The target, ribosome maturation factor RimM from Peptoniphilus: MKSKNDLTCIGEIINTFGIKGELKVRPFTDNIKRYSKLDYILLGQNKDSYEISSVRYDKGFVFLKLKGHDDINDVLKFKNSYLYIYDKDREKLPQGTFYVWDLIGKEVYDSNNEFLGILEKIDSYPANDVLVIKNENFRYYIPNVKEFVKDIGDVIIADPIEGMRE

The starting binder, a nanobody (VHH): ELQLVESGGGLVQAGGSLTVSCAASGFTFRKYLMGWSRQAPGKERELVAYIGVAGYISYEDTVKGRFTISRDNAKNTLYLQMNSLKPEDTAMYYCARLDVSDSSDGYWGQGTQVTVSG

The site on the target combined strand residues (Glu107, Tyr109, Ile118, Ile157) with loop residues, including Asn113, Glu114, Phe115, Asp154 and Val155. It thus offered acidic side chains alongside aromatic and aliphatic ones, and all three of the nanobody's CDR loops met it. Numbering is sequential along each chain and follows no antibody scheme. All structures and effects on binding described here were computed, not measured.

## Design 1: Val53→Ala

Val53→Ala in CDR2 improved predicted binding, and this design became the current lead. Like valine, alanine made backbone hydrogen bonds to the target's Glu107 and Tyr109 and rested against Tyr109 and Phe115. The unchanged contacts left the gain unexplained, though a smaller side chain may have fitted more easily beside the rings.

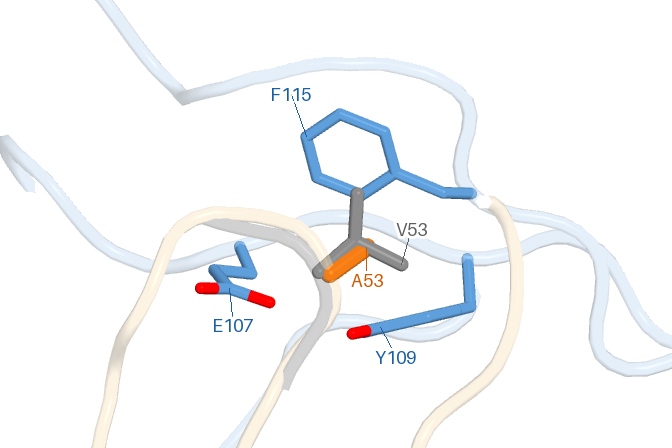
Val53→Ala, with the old side chain in gray, the new one in orange, and target residues Glu107, Tyr109 and Phe115 in blue. Dashes in these pictures mark polar contacts in a single prediction; the text counts only contacts that most of the models share.

## Design 2: Ser58→Thr

With Ser58→Thr in CDR2, the design ranked far worse than the current lead. Serine had only grazed the target's Asp154, and the variant could not be placed reliably on the target. Threonine's extra methyl group may have caused crowding near the backbone.

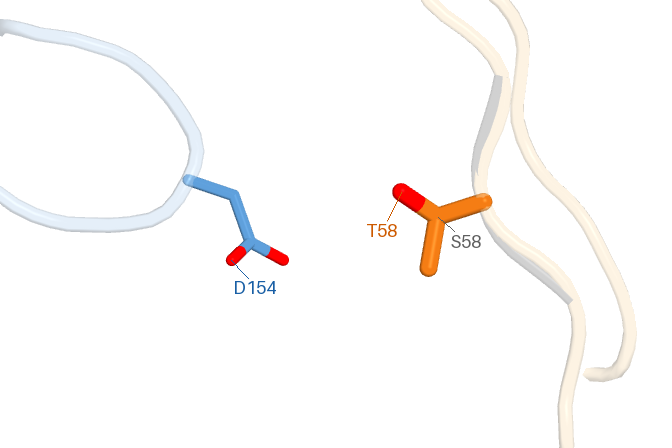
Ser58→Thr near target Asp154, with the variant overlaid on the earlier pose.

## Design 3: Gly55→Ile

The CDR2 substitution Gly55→Ile lowered predicted affinity. The backbone hydrogen bond to the target's Glu107 survived, but the binder's neighbouring Ala54 lost contact with target Ile118. Glycine allows backbone angles that isoleucine resists, so the loop may have shifted.

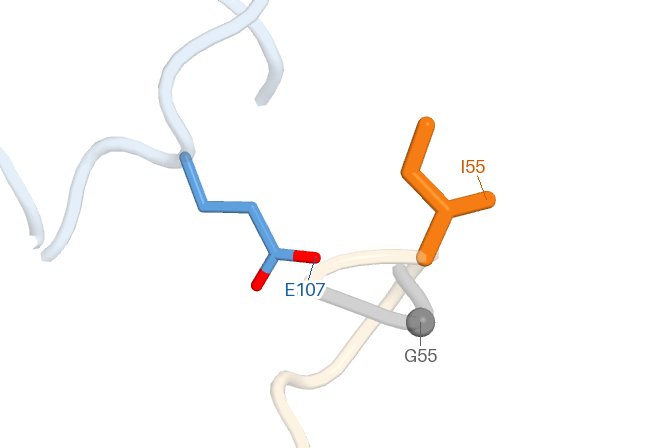
Gly55→Ile beside target Glu107.

## Design 4: Asp99→Phe

In CDR3, Asp99→Phe was predicted to be deleterious. Both residues made only marginal contact with the target's Asn113, so the interface offered no clear reason. Aspartate may have helped to shape its own loop.

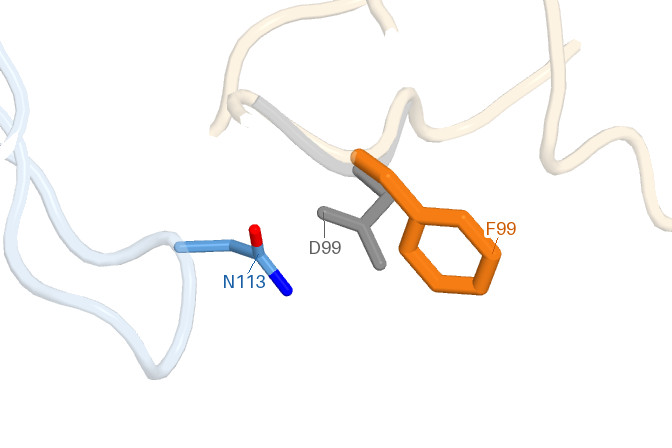
Asp99→Phe near target Asn113.

## Design 5: Ser58→Lys

Ser58→Lys had a positive predicted effect and was carried forward. Where serine had scarcely reached the target's Asp154, lysine lay against it and formed a salt bridge. Its length and positive charge, which serine and threonine both lack, probably accounted for the gain.

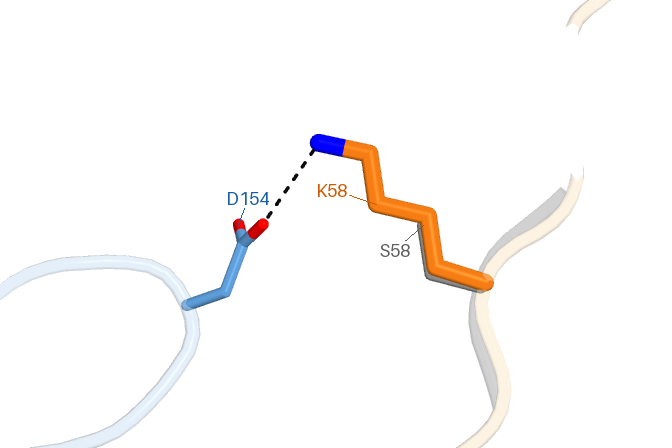
Ser58→Lys beside target Asp154.

## Design 6: Leu33→Trp

Predicted binding was sharply reduced by Leu33→Trp in CDR1. Leucine had sat against the target's Tyr109, whereas the variant gave no dependable binding arrangement. The large indole ring may have been a poor match for the space that leucine filled.

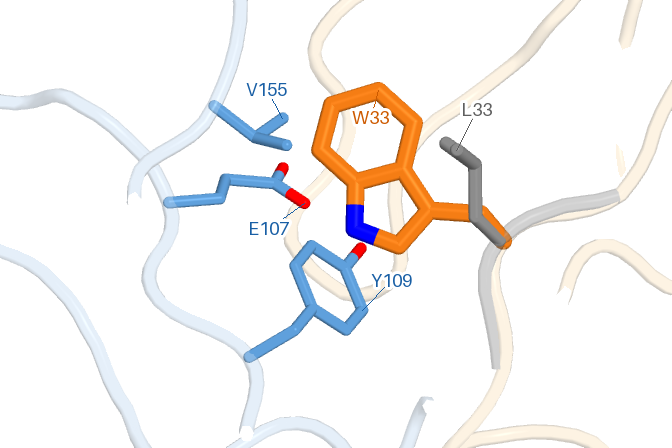
Leu33→Trp overlaid on the earlier pose, with target Glu107, Tyr109 and Val155.

## Design 7: Ser103→Arg

Ser103→Arg in CDR3 ranked better and joined Ala53 and Lys58 in the current lead. Serine had made no consistent contact with the target, while arginine just reached its Asp154 and Val155. So light a touch suggested attraction to the acidic surface more than any gain in packing.

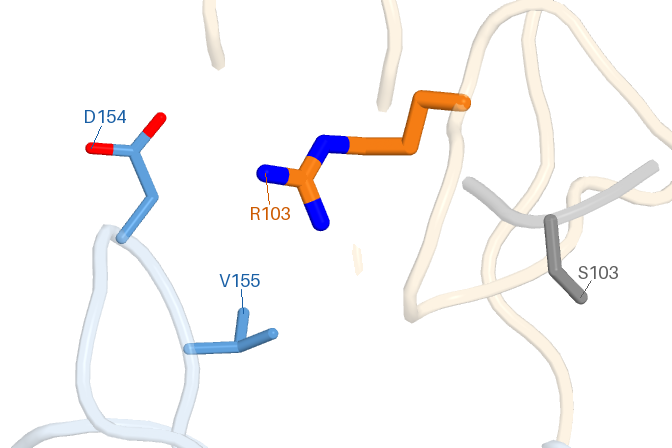
Ser103→Arg near target Asp154 and Val155, with the old binder overlaid on the new pose.

## Design 8: Ser101→Lys

Ser101→Lys, also in CDR3, left predicted binding essentially unchanged and was not kept. Lysine leaned on the target's Ile157, which serine had only brushed, but it formed no salt bridge. Added positive charge was apparently not useful at every position.

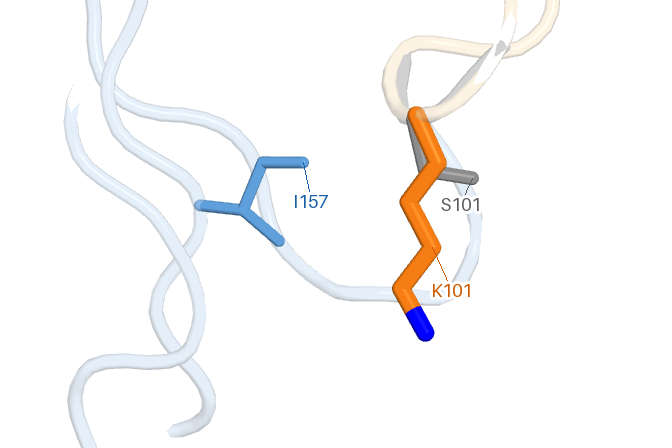
Ser101→Lys beside target Ile157.

## Design 9: Arg103→Gly

The predicted effect of Arg103→Gly was strongly negative. Arginine's light contacts with the target's Asp154 and Val155 disappeared, and nothing steady replaced them. Losing the charge probably mattered, and glycine may also have made CDR3 too flexible.

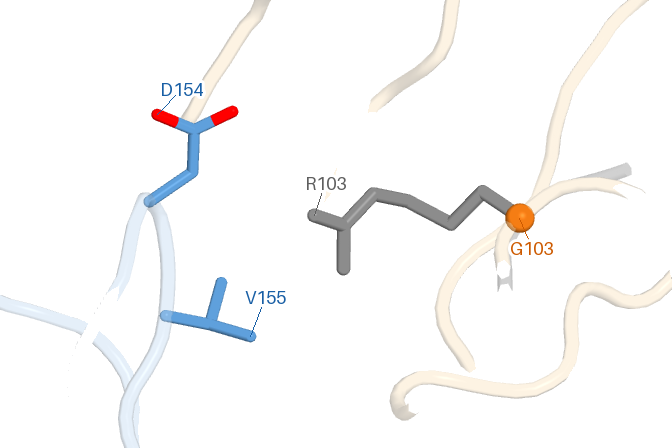
Arg103→Gly near target Asp154 and Val155.

## Design 10: Leu33→Thr

Leu33→Thr gave much lower predicted affinity. The variant had no trustworthy placement from which to read new contacts, but a short, polar threonine would probably cover the target's Tyr109 less well than leucine did. Taken with the tryptophan result, this suggested a need for a medium-sized hydrophobic side chain.

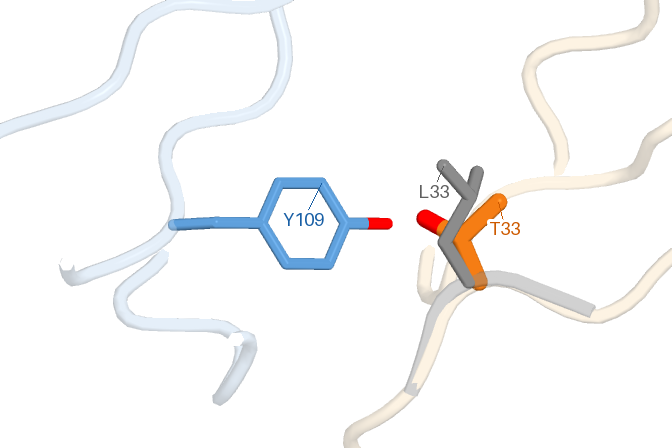
Leu33→Thr overlaid on the earlier pose, beside target Tyr109.

## Design 11: Arg103→Trp

The design carrying Arg103→Trp ranked worse than the current lead. Tryptophan settled against the target's Val155 more fully than arginine had, but gave up the slight contact with Asp154. Serine, glycine and tryptophan had now all ranked below arginine, consistent with charge mattering more here than bulk.

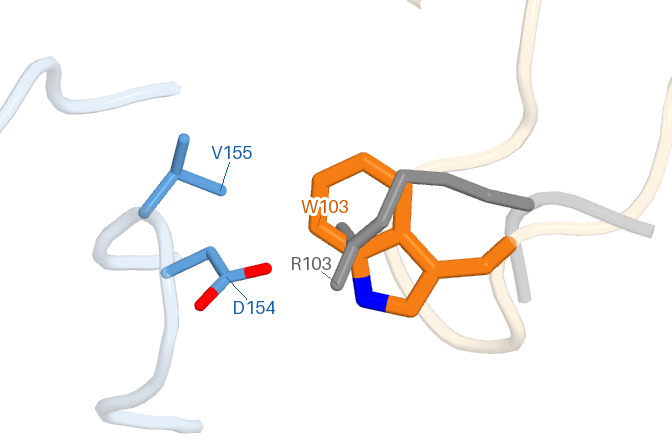
Arg103→Trp near target Asp154 and Val155.

## Design 12: Tyr56→Phe

Tyr56→Phe in CDR2 was predicted to be roughly neutral, and the current lead kept its tyrosine. Phenylalanine preserved the backbone hydrogen bond to the target's Glu107 and the packing against Glu107 and Asp154. The tyrosine hydroxyl therefore seemed to contribute little.

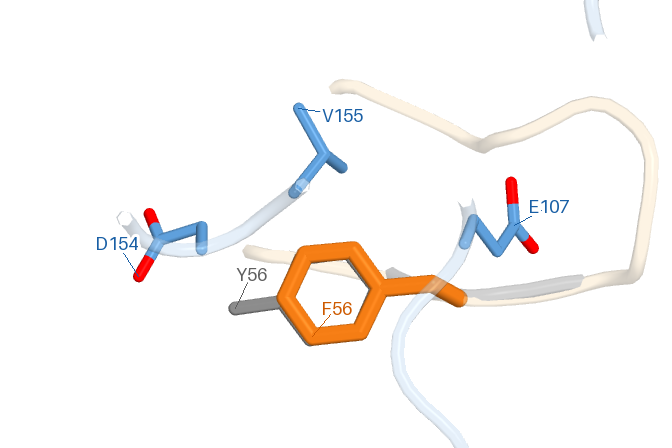
Tyr56→Phe with target Glu107, Asp154 and Val155.

## Design 13: Leu33→Trp

Leu33→Trp, this time in a binder that also carried Arg103, greatly reduced predicted binding. Tryptophan kept leucine's contact with the target's Tyr109 and extended to Val155 as well. Those contacts did not explain the loss, although making room for the ring may have strained the surrounding interface.

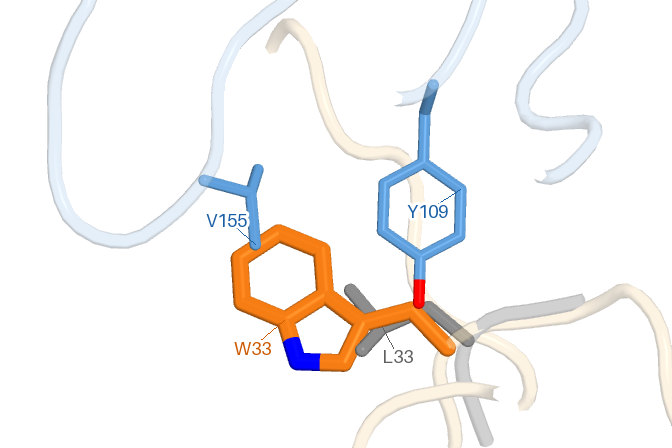
Leu33→Trp beside target Tyr109 and Val155.

## Design 14: Val100→Lys

In CDR3, Val100→Lys was predicted to be highly deleterious. Valine had nestled among the target's Tyr109, Asn113 and Ile157, with a backbone hydrogen bond to Asn113. Lysine retained all of this, reached Val155 and added hydrogen bonding to Asn113. The likely cost was putting a charged group in largely hydrophobic surroundings, where extra contacts need not repay the loss of water around the charge.

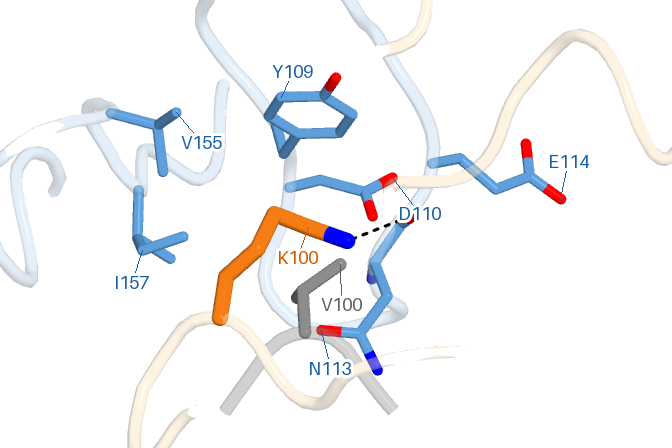
Val100→Lys among target Tyr109, Asp110, Asn113, Glu114, Val155 and Ile157.

## Design 15: Gly52→Ile

Gly52→Ile in CDR2 ranked far worse. Glycine had lain just within reach of the target's Glu107 and Tyr109, and with isoleucine the modelled complex became too uncertain to interpret. A branched side chain may have kept the adjoining CDR2 backbone from approaching its hydrogen-bond partners.

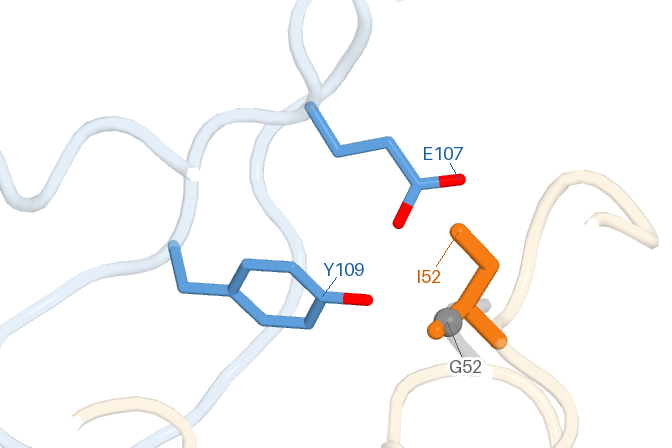
Gly52→Ile overlaid on the earlier pose, with target Glu107 and Tyr109.

## Design 16: Ala54→Tyr

Predicted affinity was lower after Ala54→Tyr in CDR2. Tyrosine touched the same target residues as alanine, namely Glu107, Phe115 and Ile118, and kept the backbone hydrogen bond to Glu107. No lost contact accounted for the result, but as at position 53, the smaller side chain seemed the easier fit.

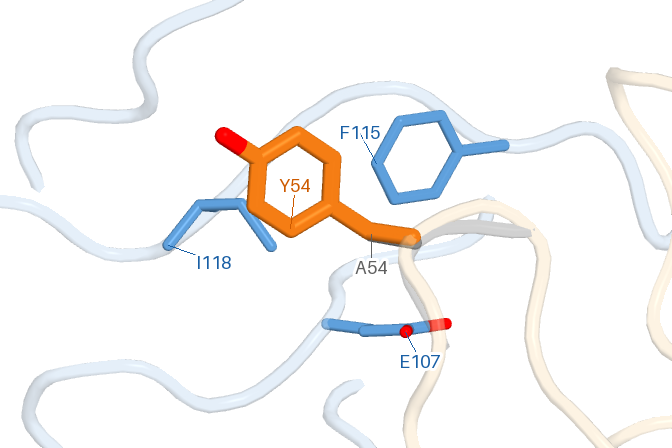
Ala54→Tyr with target Glu107, Phe115 and Ile118.

## Design 17: Tyr56→Glu

Tyr56→Glu had a negative predicted effect. Glutamate held on to the backbone hydrogen bond and packing with the target's Glu107 but lost contact with Asp154, against which the binder's Lys58 now packed. Since phenylalanine had been tolerated, the likely causes were the missing ring and a negative charge placed near acidic target residues.

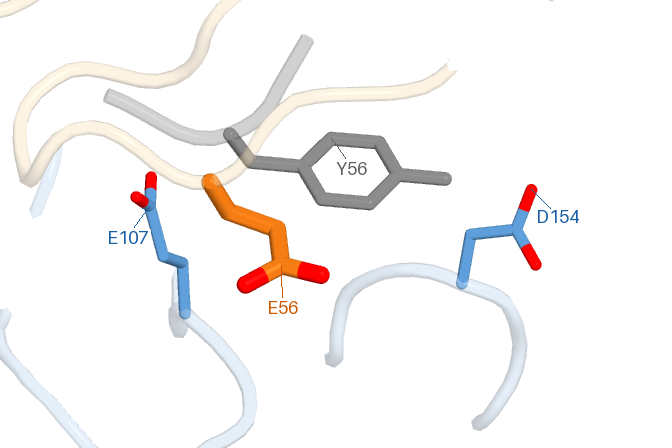
Tyr56→Glu near target Glu107 and Asp154.

## The best design and its interface

The best-ranked binder was design 7: ELQLVESGGGLVQAGGSLTVSCAASGFTFRKYLMGWSRQAPGKERELVAYIGAAGYIKYEDTVKGRFTISRDNAKNTLYLQMNSLKPEDTAMYYCARLDVSDRSDGYWGQGTQVTVSG

It combined Val53→Ala, Ser58→Lys and Ser103→Arg and ranked far better than the starting nanobody. Its interface was predicted with moderate confidence.

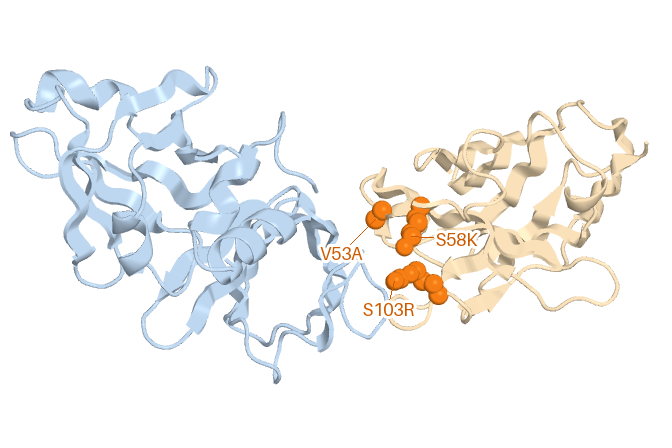
The whole final complex, with the target in pale blue, the binder in pale orange, and the side chains that differ from the start as orange spheres.

The predictions favored a binder that laid the backbone of CDR2 residues 53 to 56 against the target's Glu107, with residue 53 also bonding to Tyr109. Small residues suited this stretch: glycine at 52 and 55, and alanine at 53 and 54. Position 56 did best with an aromatic ring, with or without a hydroxyl. Around the target's Tyr109, the preferred binder side chains were the moderately sized, hydrophobic Leu33 and Val100.

Positive charge was favored near the target's Asp154, where the binder's Lys58 made a salt bridge and Arg103 approached more loosely. The binder's Lys31 paired with target Glu114, its Tyr32 lay against Asn113 and Glu114, and its Tyr50 hydrogen-bonded to Asp154, though no substitution tested these positions.

The predictions argued against bulky residues at binder positions 52 to 55, tryptophan or threonine at 33, glutamate at 56, threonine at 58, phenylalanine at 99 and lysine at 100. On this surface, they favored side chains of fitting size and well-placed charge over those that simply touched more of the target.